# Substitutions in a minibinder against a bacterial Rieske domain-containing protein

The target was a Rieske domain-containing protein from Bacteria.

Target sequence: MWFWVTADADVRCDHKLGRVAMIAGEDFVFVGARPVVTGDEPLRRPIGGCPNVNVGIKPCTTTFDVQTGRSGFVTIAGRPVIRADLAGTTDGTPQGGVRYRVEHPGQLLVSEMP

Starting binder sequence: MKKIKPRLRGILTIPEDLELEFTFEELKGKNLKGKVVIDENDPNTASIIVKDGDKPVARIVMRASRDENGRLVLEILEEYEIEDEQ

This is the structural model for those sequences.
């Protein structure tokens, strides 16, 4: 079971302090007053506050991809709904080895069964 | 109609005219469009009717209400496959 992700979700890098600036599109699907995140909206999102910086170590500043968390059940205008098992990689060092994930989906009313 | 294992739970707010897409395993994984239909005789009952072309193939039954801004609020109750035989 996974909750759907809304635009105000708490999404963070593996270093726990980098916060992803999530966005929801102009779709009109809401859980309460919170718009649902869909499709590729988690791509290329700014990450602020990652502390993983040193000589030769780049902090997380951007999300790269979506590896998990796309709904296989519900699509809005061709874009799958994003679930609380959302994860992908960031631009942080080591490249390809640092991920982001959902700490809180933004709402606890709507969920999807596998 | 044949009741299927529910995949979606909860309460959504959507525009009445919004068309959603669903991919049911019971329907061979096709991504099919559905629209909200409100019961003429019971405004608290709604369904999403999912169609393959013009043929209804699935139904999501919901309890309908309106929020303080008049937006349609839908509580998902049950999901059904619509079989060829009536």
């Amino acid at each position: 079971m996974w909750f759907w992700v809304t635009a105000d979700a708490d999404v963070r890098c593996d270093h726990k302090l980098g916060r992803v600036a999530m966005i929801a599109g102009e779709d009109f699907v809401f859980v309460g007053a919170r718009p649902v995140v869909t499709g590729d909206e988690p791509l290329r999102r700014p990450i602020g506050g990652c502390p993983n910086v040193n000589v030769g170590i780049k902090p997380c500043t951007t999300t790269f991809d979506v590896q998990t968390g796309r709904s296989g059940f519900v699509t809005i205008a061709g874009r799958p709904v994003i679930r609380a098992d959302l994860a992908g990689t960031t631009d942080g060092t080591p490249q390809g080895g640092v991920r982001y994930r959902v700490e809180h989906p933004g709402q606890l009313l709507v969920s999807e069964m596998p | 109609m044949k009741k299927i294992k529910p995949r979606l739970r909860g309460i959504l707010t959507i525009p009445e005219d919004l068309e959603l897409e669903f991919t049911f395993e019971e329907l061979k994984g096709k991504n099919l469009k559905g629209k909200v239909v409100i019961d003429e005789n019971d405004p608290n009952t709604a369904s999403i009717i999912v169609k393959d072309g013009d043929k209804p193939v699935a139904r999501i039954v919901m309890r309908a209400s309106r929020d303080e801004n008049g937006r349609l609020v839908l509580e998902i109750l049950e999901e059904y496959e619509i079989e060829d035989e009536q």

All structures and binding effects described here were computed, not measured, and would need to be confirmed by experiment.

## The target's F73–G78 loop and C-terminal segment

In round 1, the binder substitution E21W seemed to hurt predicted binding severely. E21 had packed against target T75 and hydrogen-bonded to the backbone of target A77. Tryptophan kept only the main-chain bond to T75, and binder T13 also lost its packing against target F30. A bulky indole was probably a poor replacement for a carboxylate, which can accept hydrogen bonds from a loop's backbone.

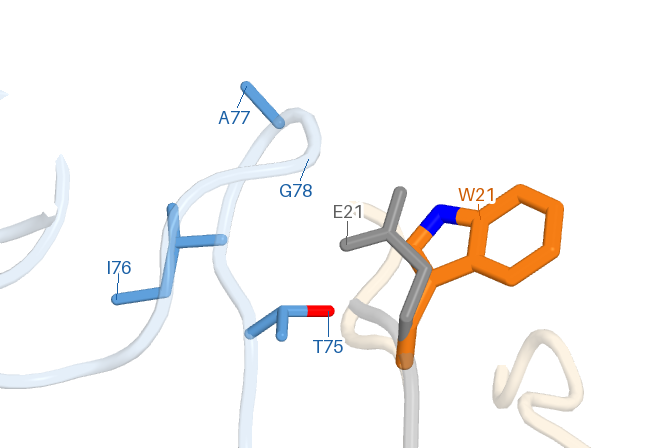
E21W beside target T75, I76, A77 and G78, with the old side chain in gray, the new one in orange and target residues in blue. Here and below, any dashes link polar atoms that lie close in one sampled model; the text goes by what most predictions agree on, which may be fewer bonds.

With R9H in round 2, affinity for the target was expected to increase. Arginine and histidine made the same main-chain hydrogen bond to target S111, so the local contacts did not explain the gain. A new hydrogen bond elsewhere, from binder N31 to target T75, may have contributed. The variant became the incumbent, the best design so far and the basis for further substitutions.

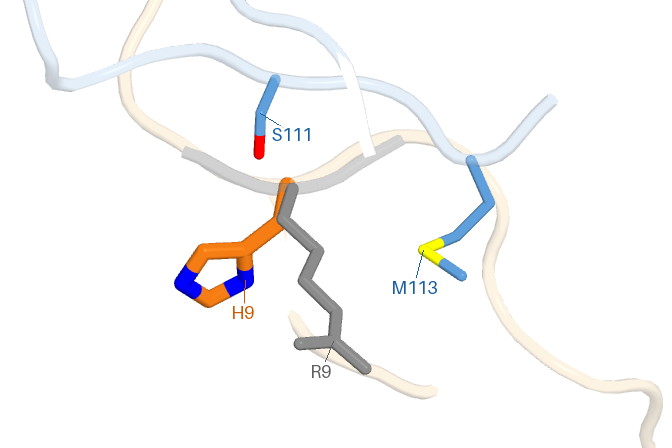
R9H beside target S111 and M113.

In round 3, the model indicated that L20Y greatly weakened the interface. L20 had rested against target I76, an aliphatic pairing that a larger ring with a polar hydroxyl may have disrupted. The variant could not be placed reliably on the target, so its own contacts were unknown.

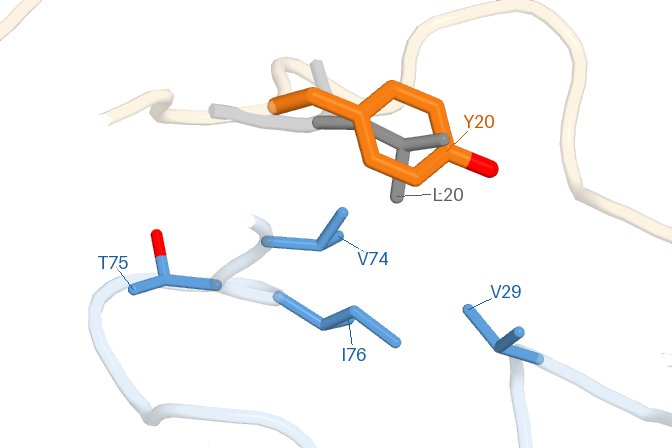
L20Y with target V29, V74, T75 and I76.

L8F, in round 4, appeared very damaging to computed binding. Leucine had packed against target W4, and phenylalanine kept that contact while also reaching target F73 and E112. The contacts did not account for the loss, although the rigid ring may have fitted the site less comfortably. Touching more of the target did not in itself improve the design.

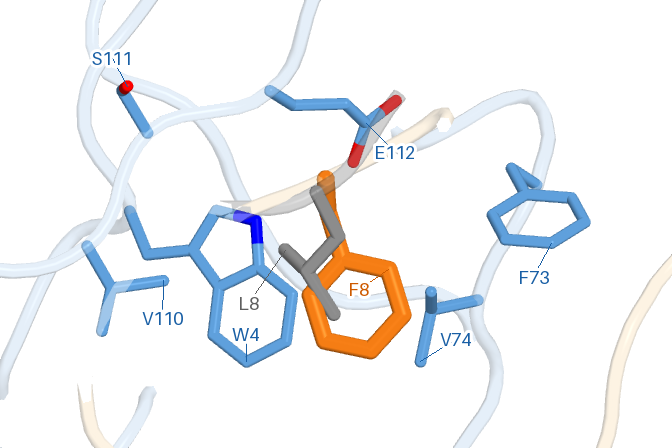
L8F among target W4, F73, V74, V110, S111 and E112.

## The binder's scaffold and the edges it presents to the target

With M62A in round 5, affinity was predicted to rise. Neither residue at this position, in the binder's fourth strand, made a persistent contact with the target. Elsewhere, binder L8 gained packing against target F73, while binder L12 and L18 lost contact with target V110 and F28, respectively. The effect was presumably indirect, perhaps a change in how the binder settled around a smaller side chain. M62A joined R9H in the incumbent.

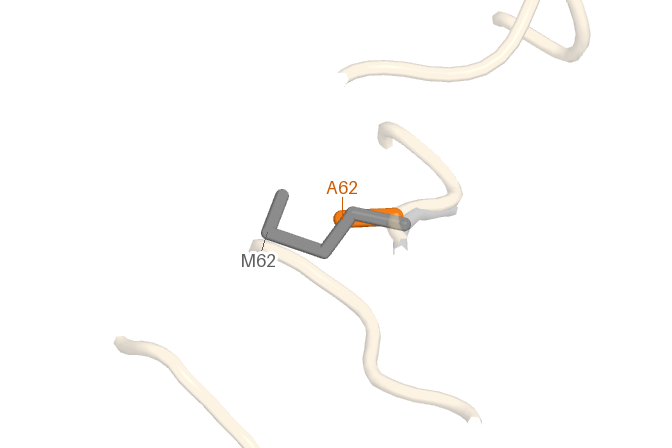
M62A, with no target residue near enough to be drawn.

For round 6, modelling showed F22W and F24W together weakening the interface substantially. Binder F22 had packed against target F73 and V74, and binder F24 against F73. No dependable bound arrangement emerged for the variant. The hydrophobic cluster may have lacked room for larger rings, but neither substitution was tested alone.

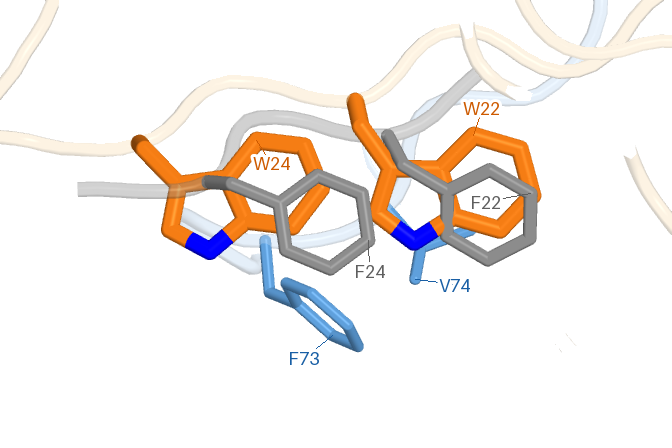
F22W and F24W beside target F73 and V74.

Round 7 paired H9S with I11D, which seemed to hurt predicted binding badly. Serine preserved the main-chain bond to target S111. I11, in the binder's first strand, had only grazed target V31, L109 and V110, and aspartate was similarly peripheral to target F30, V31 and V110. Binder L12 regained target V110, while binder L8 lost target F73. A charge in these nonpolar surroundings was a plausible cost, though it could not be separated from the effect of H9S.

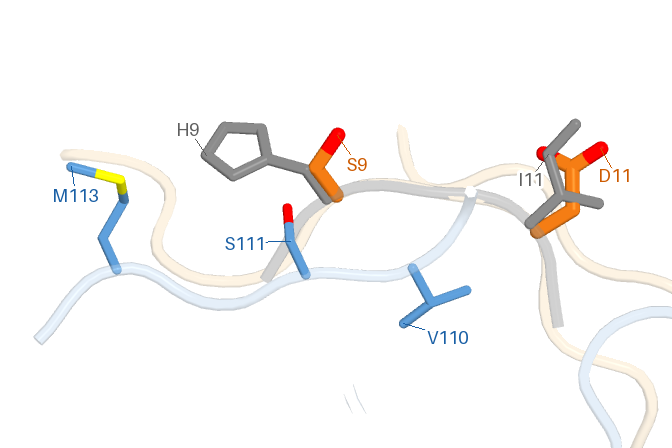
H9S and I11D with target V110, S111 and M113.

With E21R in round 8, affinity was expected to fall sharply. In the incumbent, E21 paired with the main chain of target T75, made a further hydrogen bond to that residue, and packed against T75 and I76. It also hydrogen-bonded to the backbone of target I76, A77 and G78. The arginine variant had no well-defined position on the target. Backbone amides are hydrogen-bond donors, so this loop probably suited a carboxylate far better than a long, positively charged donor.

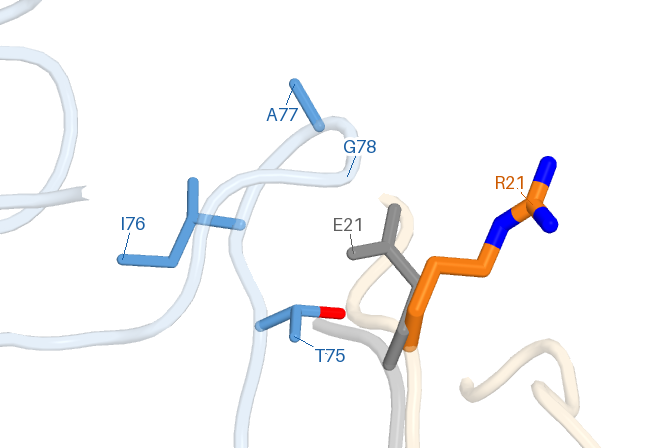
E21R, overlaid on the earlier design's pose, with target T75, I76, A77 and G78.

In round 9, the model found the interface much weaker with I14Y and F22Y. Binder I14 had packed against target V29, and binder F22 against target F73 and V74. Both substitutions brought a hydroxyl to a nonpolar contact, and I14Y added considerable bulk. Either could have been responsible, and the variant's complex was too uncertain to interpret.

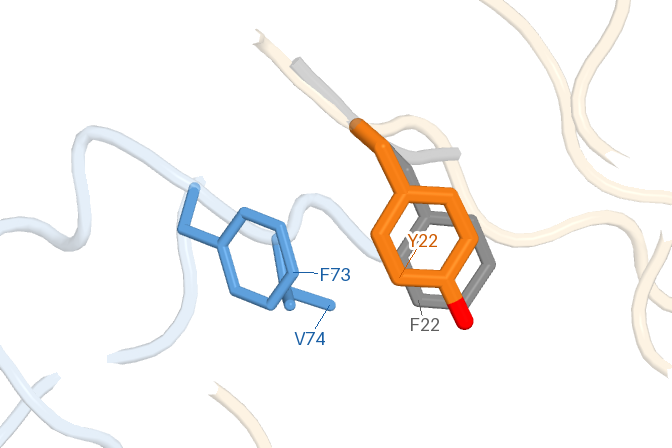
F22Y beside target F73 and V74.

The round 10 combination of L8R and E21K looked highly detrimental to computed binding, and no reliable complex was obtained. L8R put a charge where leucine had packed against target W4 and F73. E21K reversed the charge facing target T75–G78. The result agreed with that of E21R, although the lysine's share of the loss was not isolated.

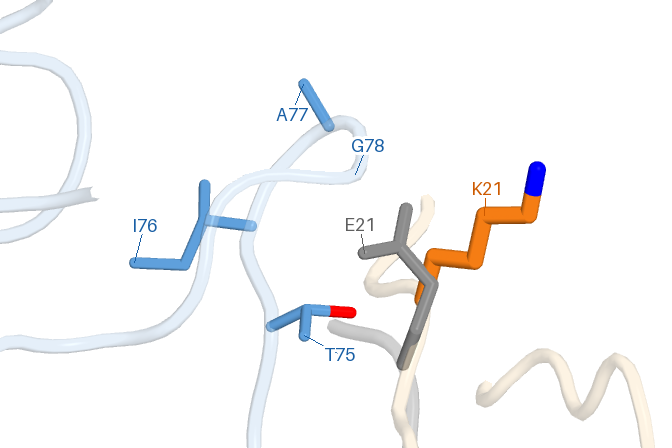
E21K, overlaid on the earlier design's pose, with target T75, I76, A77 and G78.

## Main-chain pairing and packing around target S111 and F73

With H9L and T23Y in round 11, predicted affinity stayed about the same, and the incumbent was retained. Binder positions 9 and 23 kept their main-chain bonds to target S111 and F73, respectively, which may explain why such different side chains were tolerated. Binder E21 lost hydrogen bonds to target T75 and to the backbone of I76 and A77. Those particular bonds were apparently either dispensable or compensated in this variant.

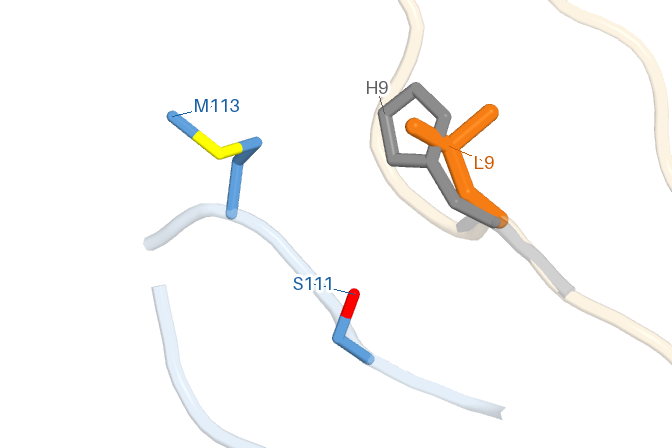
H9L beside target S111 and M113.

In round 12, the model indicated that H9K with Y80F strengthened the interface. Lysine kept the main-chain bond to target S111 and added packing against target M113, plausibly through its long aliphatic stem. In the binder's sixth strand, F80 packed against target F73 as tyrosine had, now without the hydroxyl. Binder R7 gained packing against target P114, and binder L8 exchanged target F73 for E112. Neither substitution could be credited alone, and both were carried into the incumbent.

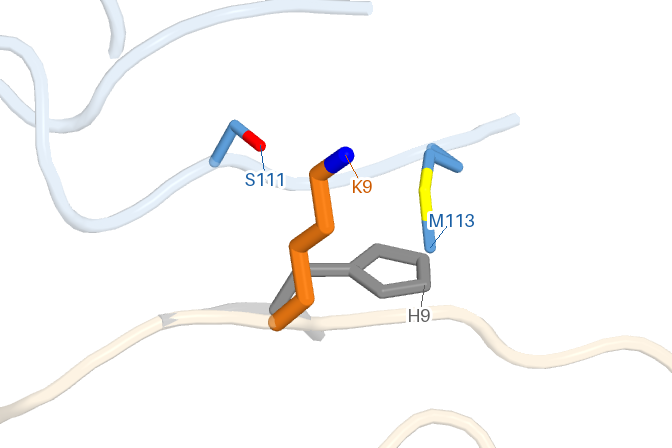
H9K beside target S111 and M113.

F22M with T23A, in round 13, seemed to impair predicted binding severely. Binder F22 had lain against target F73 and V74, while binder T23 paired with the F73 backbone. The variant could not be positioned with confidence. Because alanine can still make main-chain bonds and position 23 had accepted tyrosine, loss of the F22 ring was the likelier cause, though this was not established.

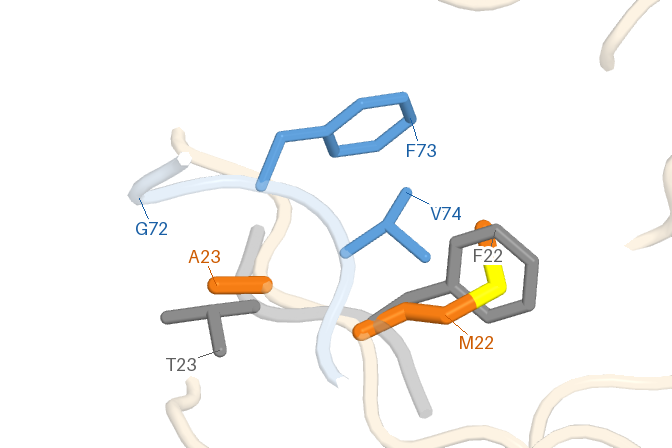
F22M and T23A with target G72, F73 and V74.

With I11M and F24V in round 14, affinity was expected to drop steeply, and the binding mode was unresolved. Binder I11 had made only glancing contact with target V31, L109 and V110, whereas binder F24 had packed against target F73. Valine may have been too short to replace that ring, but a contribution from methionine could not be excluded.

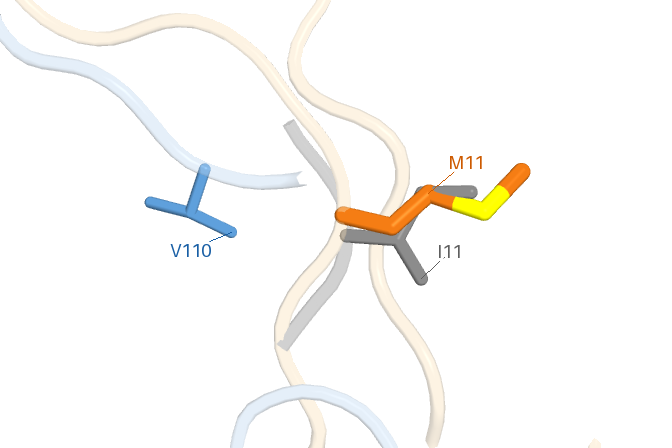
I11M beside target V110.

## The flanks of the interface near target I76, V110 and P114

According to the model, L18A and N31Q in round 15 left the interface about as strong as before. Alanine gave up the leucine's packing against target I76, while glutamine preserved the hydrogen bond to target T75. Binder E19 gained a main-chain bond and packing with target A77, and binder E21 stopped packing against I76. These gains and losses may have offset each other, and neither substitution was kept.

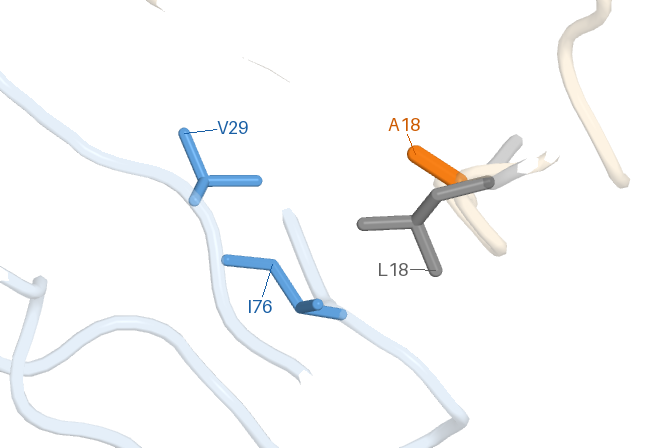
L18A with target V29 and I76.

I11V, in round 16, appeared neutral for computed binding. Like isoleucine, valine only brushed target V31, L109 and V110, suggesting that a smaller branched, nonpolar residue was sufficient. Binder R7 gained a hydrogen bond to the backbone of target P114, and binder L18 lost contact with target I76. The incumbent was unchanged.

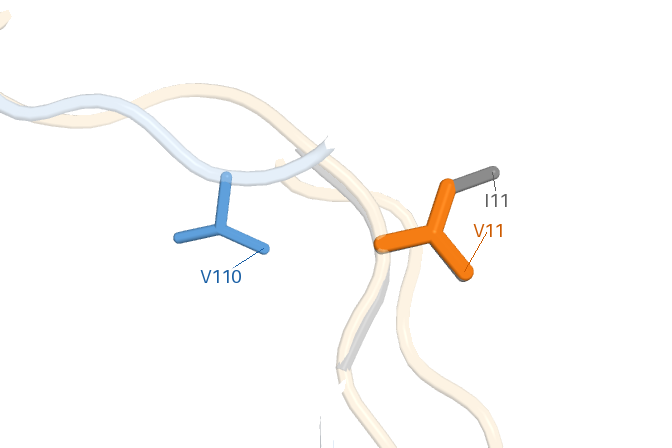
I11V beside target V110.

With L18E in round 17, affinity was predicted to decrease. Leucine had packed against target I76, whereas glutamate lay close to the like-charged target D27. Binder T13 gained packing against target F30, and binder L8 lost it against target E112. Since removing the leucine had been tolerated in round 15, alongside N31Q, charge repulsion was a more likely explanation than lost packing.

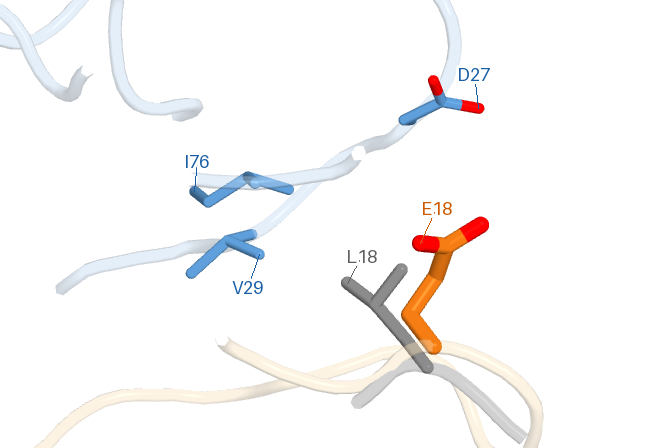
L18E with target D27, V29 and I76.

In round 18, modelling showed a much weaker interface for R7L with T13I, without a trustworthy bound structure. Binder R7 had packed against target F73 and P114, and engaged the backbone of target M113 through main-chain pairing and a further hydrogen bond. Binder T13 had paired with the backbone of target F30. Leucine lacks the reach and side-chain donors of arginine, which may have mattered, but the role of T13I was not separated.

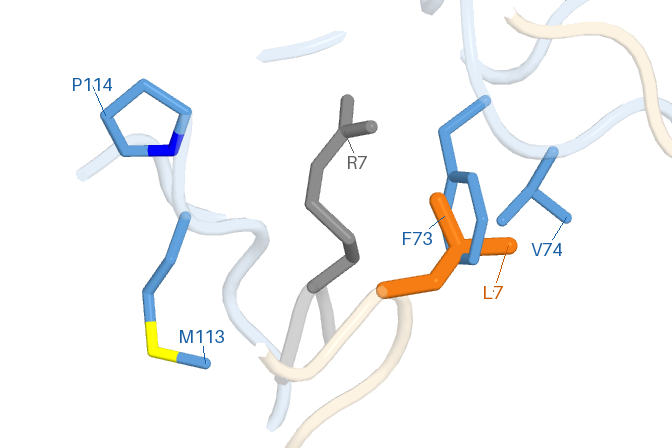
R7L, overlaid on the earlier design's pose, with target F73, V74, M113 and P114.

## The interface as a whole

The best design was the incumbent from round 12, which differed from the start by R9K (by way of histidine), M62A and Y80F. It was predicted to bind far better than the starting design, and its interface was modelled with confidence.

Final binder sequence: MKKIKPRLKGILTIPEDLELEFTFEELKGKNLKGKVVIDENDPNTASIIVKDGDKPVARIVARASRDENGRLVLEILEEFEIEDEQ

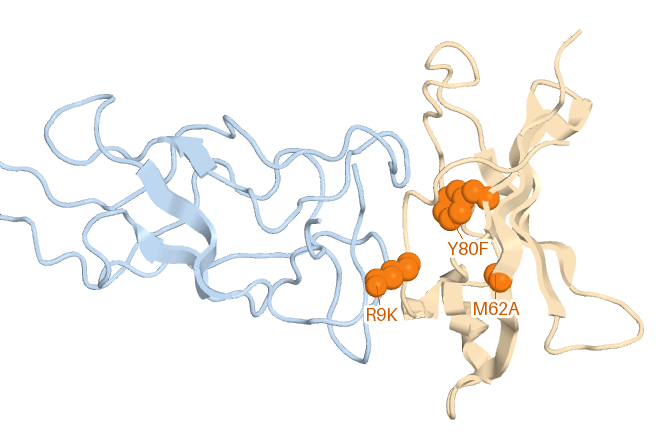
The final complex, with the target in pale blue, the binder in pale orange and side chains that differ from the start as orange spheres.

The predictions favored a binder that paired its main chain with the target's loops and covered the adjacent hydrophobic residues. Binder positions 7, 9, 13, 21 and 23 bonded to the backbones of target M113, S111, F30, T75 and F73, respectively. Phenylalanines at binder positions 22, 24 and 80 gathered around target F73, together with R7. Binder L8 and L12 covered target W4, I14 and P15 met target V29 and F28, and L18 and L20 met target I76. Glutamate was preferred at position 21, facing the target's T75–G78 loop, over every replacement tried.

There was more latitude at binder position 9, where lysine reached target M113, and valine at 11 and tyrosine at 23 appeared in neutral variants. Alanine at 62 improved predicted binding without a steady target contact. The predictions disfavored aromatic replacements for L8 and L20, tryptophan or a positive charge at 21, and an acid at 18 near target D27. On the less specific evidence of paired substitutions, they also argued against replacing R7, I14, F22 or F24, and against placing a charge at position 8 or 11.